Substitutions in a minibinder against methylmalonyl-CoA epimerase

The binder covered a patch of bacterial methylmalonyl-CoA epimerase where strands lined with valines and histidines met short helices and charged loops. All structures and outcomes here came from computation, with no experimental measurement behind them.

Target sequence: MAAPEPHPKPQSAGAPAALRGVVQGLHHVAIAVRSLADAQEFYAGALGLDMGEPEYVAEQAVNVVVAQVGGTRIEFVEPVDGESPVAHFLEKRGPGLHHLAWKVQSVEEALQQLAARNVRLIDTTPRPGSHNTTIAFVHPSATGGVLMELVQDPD

Starting binder, 77 residues: SDDLDDEVDDFMWVAMAYFMHLRGSKGRSEEERRRLRRLRELFRRLLRALNDGDDEGAREILEELEDEFWALMQSSR

The two are predicted to dock like this:
């Protein structure tokens, strides 16, 4: 007998049902924009999204507008000056999608399954997030150029 | 250098995403405000070092920035 391949189950093209059971939906989307006014013209004006009022976040030097769409939050982020991470993103990559966040049952379990598939991870272990969530990021090289976040809501 | 620029770009991309988690999670304790101000100062210094072509200085600042950033993330319990 060649190597004991007691095992078995080769990884198939379709992710196993276990991974599909881990992802529960889209949690939120962050979009970097050069101008919230221009973004509101399209997203509120043309698409009809109910966008709130801009909030200035002094510690991050950004203005933020949030739209709640179904069970998903969309966050539009505009830099106030050229000295923020958002300004750096815009300079290097242009305006557009900053990241997507998937709602998952268990970040730890999702990370284990992604690591087993040799997915490049930014976080190899779960980290605390806002609102008592647990989070982790997947490197954009693994996703076709999208920074992806995994979010586990608190129990 | 090009490697340094890529490291900064990757860090900044992720830092923005993590920063959004910080804005609403802790309220505004004085310690948290001081740490956030420190992060912004380090970020400003990093960009200036890159603009000045001071790769050695920029790398030192990036390491300090990463240390401060992850220390803040860990202090959230």
């Amino acid at each position: 007998m060649a190597a004991p391949e007691p095992h078995p189950k080769p990884q198939s093209a379709g992710a196993p049902a276990a991974l599909r059971g881990v992802v529960q939906g889209l949690h939120h989307v962050a979009i970097a924009v050069r101008s919230l006014a221009d973004a509101q013209e399209f997203y509120a004006g043309a698409l009809g999204l109910d966008m709130g009022e801009p909030e200035y976040v002094a510690e991050q030097a950004v203005n933020v507008v949030v739209a709640q769409v179904g069970g998903t939050r969309i966050e539009f982020v505009e830099p106030v000056d050229g000295e923020s991470p958002v300004a750096h993103f815009l300079e290097k990559r242009g305006p557009g999608l900053h990241h997507l966040a998937w709602k998952v049952q268990s970040v730890e379990e999702a990370l284990q399954q992604l690591a087993a598939r040799n997915v490049r991870l930014i976080d190899t272990t779960p980290r605390p997030g806002s609102h008592n969530t647990t989070i982790a990021f997947v490197h954009p090289s693994a996703t076709g150029g999208v920074l992806m976040e995994l979010v586990q809501d608190p129990d | 250098s090009d490697d340094l620029d890529d490291e900064v770009d990757d860090f900044m991309w992720v830092a923005m995403a993590y920063f959004m988690h910080l804005r609403g999670s802790k309220g505004r304790s004085e310690e948290e405000r001081r740490r956030l101000r420190r992060l912004r100062e380090l970020f400003r210094r990093l960009l200036r070092a890159l603009n000045d072509g001071d790769d050695e200085g920029a790398r030192e600042i990036l390491e300090e920035l990463e240390d401060e950033f992850w220390a803040l993330m860990q202090s959230s319990r």

The binder's first helix lay across the strands, reaching target residues Val77, His98 and Phe137. Its second helix ran beside the target's Glu59, Glu83 and Pro85, and its third met the target's Arg127. Each candidate was made from the best design so far, and every substitution was in the binder.

1. Met12Leu, Trp13Met and Ser76Val scored about level with the starting design, which stayed in place. Trp13 had packed against target Phe89, Arg93, His98, Pro140 and Leu147 and hydrogen-bonded to His98; methionine kept only the packing with His98 and Leu147. Leu12 still met the target's His88, and Val76 only grazed its Pro128. The contacts did not explain why the smaller footprint cost nothing overall.

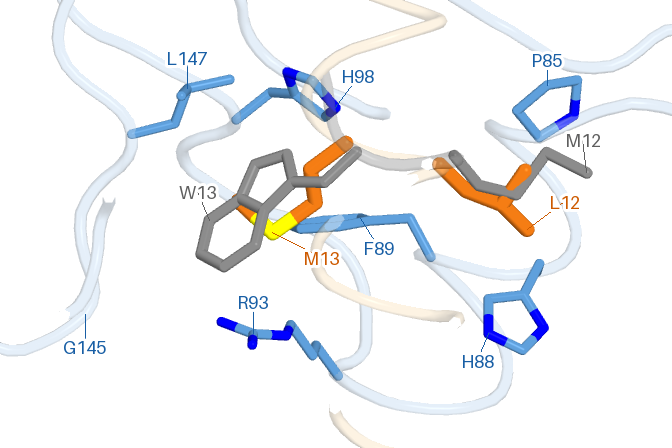
Trp13Met and Met12Leu near target His88, His98 and Leu147, with old side chains gray, new ones orange and target residues blue. In every panel, a dashed line is a polar contact in that particular model; the description keeps to bonds found in a majority of the models.

2. With Asp10Leu, Leu22Tyr and Arg45Glu, predicted affinity was higher, and this became the best design so far. Asp10 had hardly reached the target, whereas leucine packed on the nonpolar ring of its Pro140. Binder Asp9 traded contacts with target His88 and Lys92 for a salt bridge to Arg93. Tyr22 only brushed the target and Glu45 made no lasting contact, so Leu10 was the likeliest contributor, though it was not tested alone.

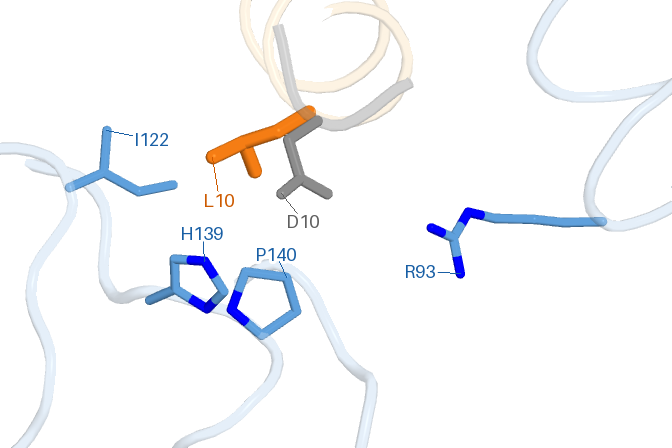
Asp10Leu beside target Arg93, His139 and Pro140.

3. Trp13Arg and Met16Phe left predicted affinity essentially unchanged and were not kept. Arg13 retained much of the tryptophan's packing and hydrogen-bonded to the backbone of target Gly145, but it lost Pro140 and put a positive charge near Arg93. Phe16 added target Gln60 and Val62 to methionine's contacts. A gain at one position may have offset a loss at the other.

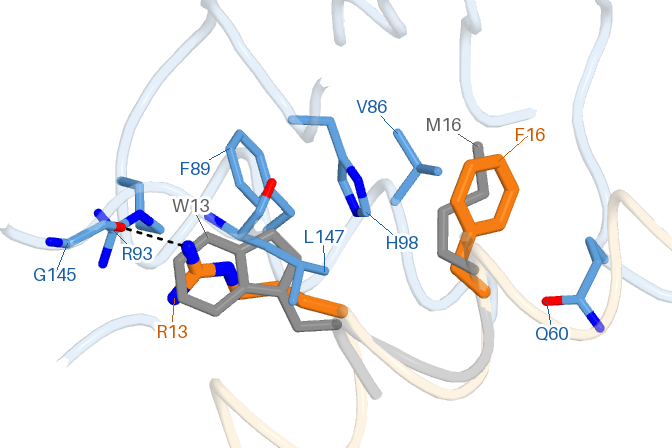
Trp13Arg and Met16Phe among target Gln60, Val86, Phe89, Arg93 and His98.

4. The candidate carrying Met20Tyr and Arg40Val scored far below the best design so far and could not be placed reliably on the target. Met20 had fitted against target Val64, Glu75 and Val77, where a rigid tyrosine may have been too bulky. Valine could not replace Arg40's salt bridge to target Asp81 or its hydrogen bond to the Ala58 backbone. Either change could have been responsible.

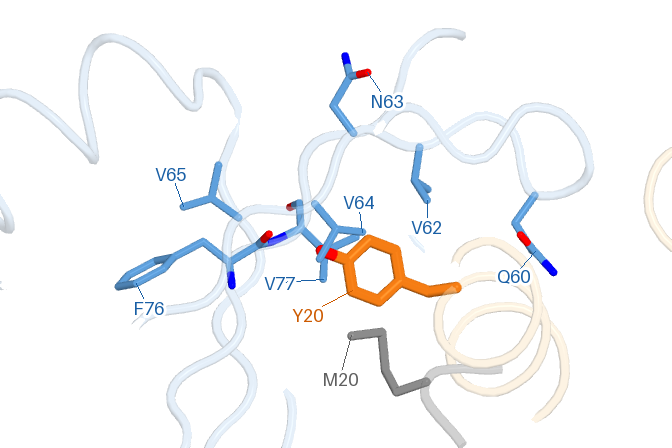
Met20Tyr, laid onto the earlier design's pose, near target Val62, Val64 and Val77.

5. Predicted affinity was lower with Leu10Asp, Leu36Gln and Trp70Glu. Each new side chain found a polar partner on the target: Asp10 hydrogen-bonded to His139, Gln36 did so to Gln60, and Glu70 formed a salt bridge with Arg127. However, the packing on Pro140 disappeared, as did binder Arg23's salt bridge to target Glu55. Polar groups give up water to pair, which may be why the new bonds did not compensate.

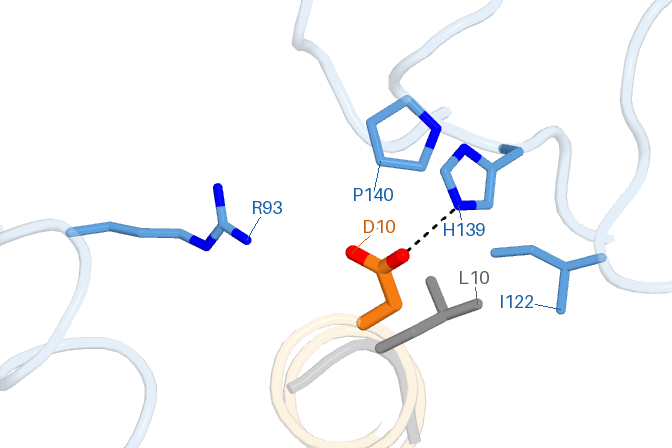
Leu10Asp next to target His139 and Pro140.

6. Asp9Ser, Leu10Pro and Leu36Phe scored far below the best design so far, leaving no trustworthy model of the complex. Serine removed the charge that had paired with target Arg93, and phenylalanine added bulk beside target Glu59. Proline, which lacks a backbone amide hydrogen, may have distorted the first helix where it met the target's Pro140.

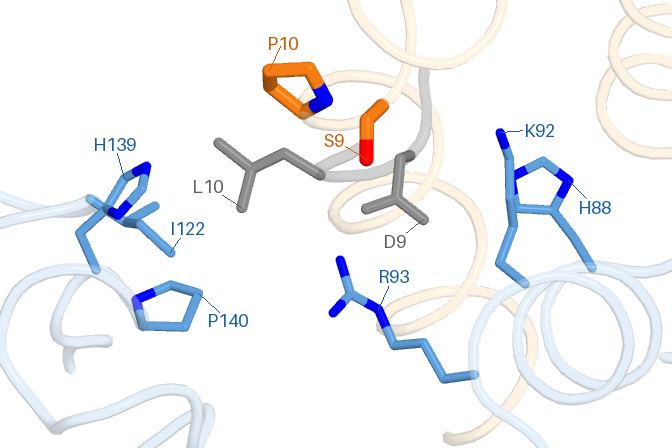
Leu10Pro and Asp9Ser, laid onto the earlier design's pose, near target Arg93 and Pro140.

7. Together, His21Arg, Arg40Ser and Phe43Leu lowered predicted affinity. His21 had nestled against target Gly129, Ser130, Ile135 and Glu149, hydrogen-bonding to Ser130 and Glu149. Arginine formed salt bridges with Glu75 and Glu149 but lost most of that packing and approached the target's positive Arg73. Ser40 gave up the bridge to target Asp81, and Leu43 barely reached Pro85. Close fit seemed to matter more than added charge pairs.

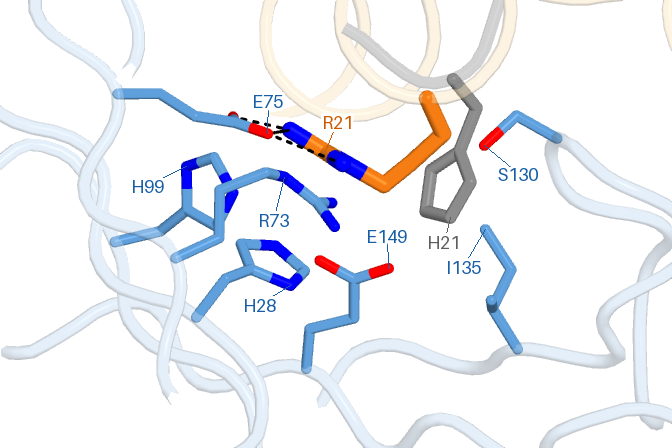
His21Arg among target Arg73, Glu75, Ser130 and Glu149.

8. For Met12Val, Trp13Gln and Gly24His, predicted affinity was far lower, and the binder's placement was uncertain. Met12 had rested on target Pro85 and His88, and Trp13 between Phe89 and Leu147. Earlier replacements at both positions had been tolerated, so a short, branched valine beside a polar glutamine may have covered this surface too poorly. Replacing the flexible loop glycine could also have contributed.

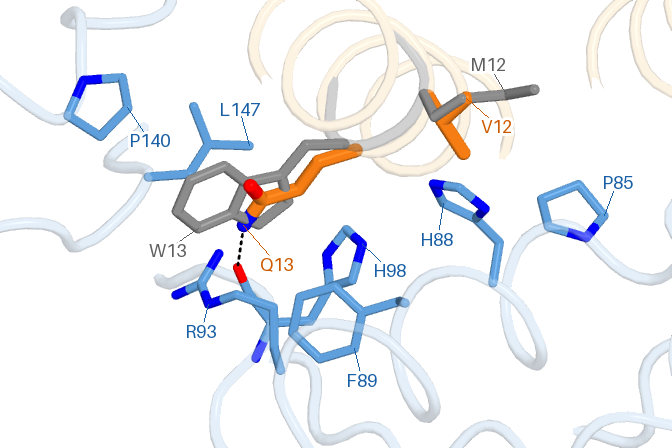
Trp13Gln and Met12Val near target Pro85, His88, Phe89 and Leu147.

9. Leu47Ile and Asn51Arg scored above the best design so far, and both were carried forward. Leu47 had only skimmed the target, while isoleucine packed on its Glu83 and Ser84. Asn51 had made no lasting contact, but the longer arginine formed a salt bridge with target Glu83 and a hydrogen bond to the Gly82 backbone. The pair plausibly secured the second helix against this acidic loop.

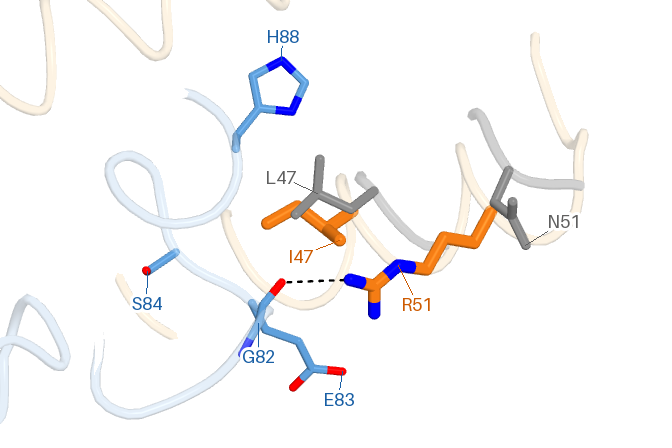
Leu47Ile and Asn51Arg along target Gly82, Glu83 and Ser84.

10. Gly24Ala and Gln74Phe gave a lower predicted affinity. Phe74 packed on target Arg127 and Pro128, which glutamine had scarcely reached, but binder Trp70 lost its hold on Arg127, so one ring largely replaced another. Ala24 made only glancing contact and may have restricted the binder's loop.

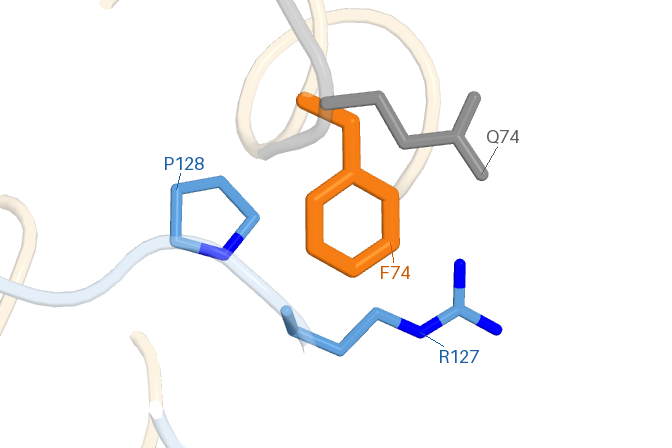
Gln74Phe beside target Arg127 and Pro128.

11. A candidate with Arg23Ala, Phe43Gln and Glu60Arg scored far below the best design so far. Arg23 had laid its long chain on target Val57 and Val64 and paired with Glu75, despite the nearby Arg73; alanine did none of this. Gln43 lost the packing on target Pro85, while binder position 60 stayed off the interface. The first two changes were the likely causes.

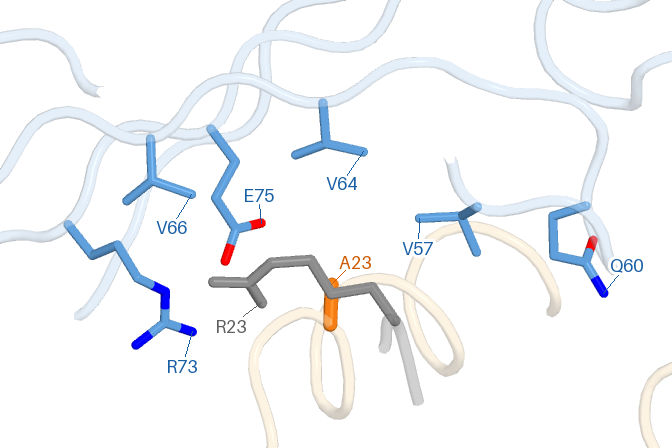
Arg23Ala near target Val57, Val64, Arg73 and Glu75.

12. Predicted affinity was lower with Phe43Gln and Phe69Tyr. Binder position 69 had no stable target contact with either side chain, which pointed to position 43. An aromatic ring can lie closely against a proline, and glutamine barely reached the target's Pro85. An indirect effect of Tyr69 remained possible, since binder Trp70 also left target Arg127.

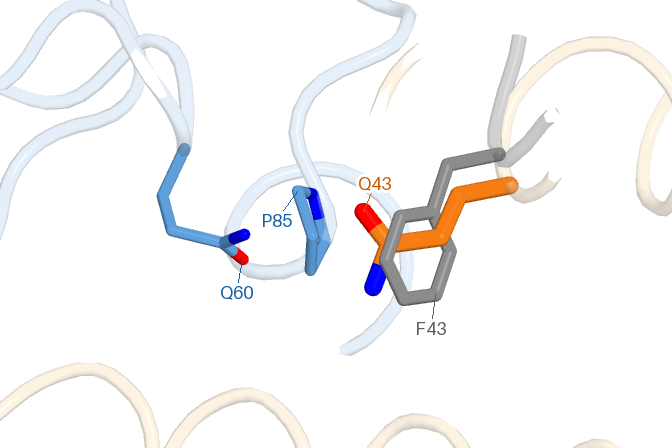
Phe43Gln beside target Gln60 and Pro85.

13. Met16Phe, Phe19Leu and Trp70Glu raised predicted affinity, and all three entered the best design so far. Phe16 kept methionine's contacts with target Val77, Val86 and His98 and extended to Gln60 and Val62. Leu19 held target Gln60 but released Pro85. Glu70 left the interface, and binder Met73 took over packing on target Arg127. Phe16 had brought no net gain in candidate 3, so its benefit, if any, depended on the accompanying changes, perhaps including room made by Leu19.

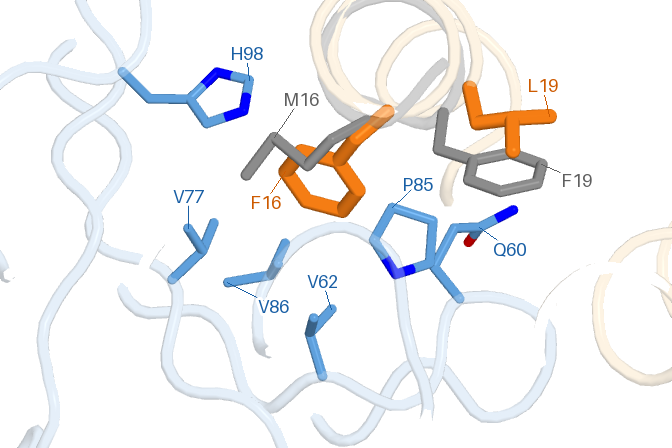
Met16Phe and Phe19Leu among target Gln60, Val62, Val77, Pro85 and His98.

14. With Val14Ala, Phe16Leu and Tyr22Ser, predicted affinity was far lower. Val14 had packed on target Ile122, Phe137 and Leu147, but alanine only grazed the last two. Leu16 gained target Pro85 while losing Gln60, Val62 and Val77. Ser22 hardly touched the target, and binder His21 lost part of its hold on target Ser130. Shrinking two central side chains probably left the nonpolar surface underfilled.

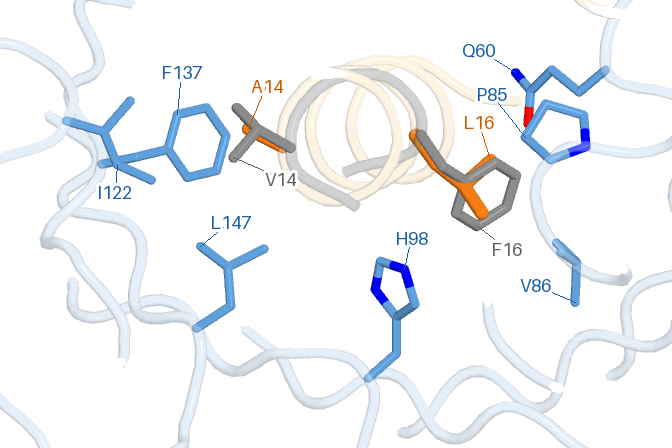
Phe16Leu and Val14Ala near target Val86, His98, Ile122, Phe137 and Leu147.

15. Ser25Val and Phe43Gln scored below the best design so far. Val25 merely brushed target Glu59. Gln43 again failed to pack on target Pro85, and binder Ile47 lost target Ser84. Every candidate that replaced Phe43 had fared worse, suggesting that its ring mattered, although other substitutions always came with it.

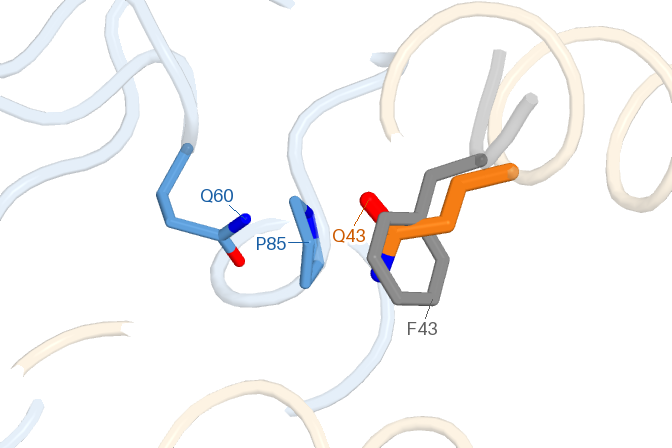
Phe43Gln near target Gln60 and Pro85.

16. Leu10Asp with Trp13Met lowered predicted affinity. Both positions lost their packing on target Pro140, Met13 lacked the hydrogen bond to the His98 backbone, and binder Asp9 no longer paired with target Arg93. Met13 had been tolerated in candidate 1, while restoring Asp10 had also accompanied a decline in candidate 5, so losing the leucine was the more consistent explanation.

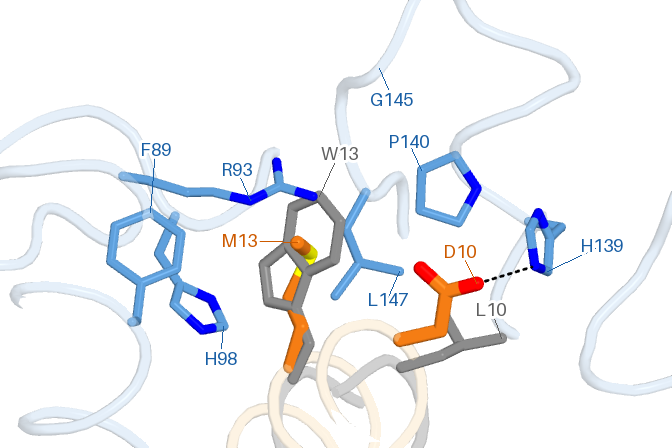
Trp13Met and Leu10Asp near target Arg93, His98, His139 and Pro140.

Candidate 13 was the best overall, with a confidently modelled interface and a far higher predicted affinity than the start. It carried Asp10Leu, Met16Phe, Phe19Leu, Leu22Tyr, Arg45Glu, Leu47Ile, Asn51Arg and Trp70Glu.

Final binder: SDDLDDEVDLFMWVAFAYLMHYRGSKGRSEEERRRLRRLRELFRELIRALRDGDDEGAREILEELEDEFEALMQSSR

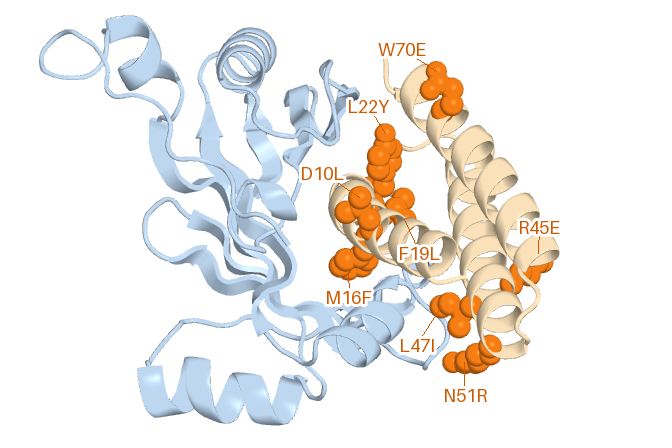
The whole final complex, with the target pale blue, the binder pale orange and side chains that differ from the start as orange spheres.

The predictions favored a first helix that filled the target's nonpolar surface: Leu10 on Pro140, Val14 on Ile122 and Phe137, Phe16 on Val62 and Val77, and flexible Met20 on Val64. Binder position 13 suited tryptophan but accepted methionine or arginine in some combinations. Polar side chains were favored where they also fitted closely, with binder His21 against target Ser130 and Glu149, and binder Arg23 against target Glu75.

On the second helix, the predictions favored aromatic Phe43 on target Pro85, and Ile47 with arginines at 40 and 51 along the target's acidic Asp81 to Glu83 loop. Since substitutions always came in groups, each preference remained an inference. The changes to avoid were aspartate or proline at 10, smaller side chains at 14, 23, 40 or 43, tyrosine at 20, and giving up snug packing merely to add a hydrogen bond or salt bridge.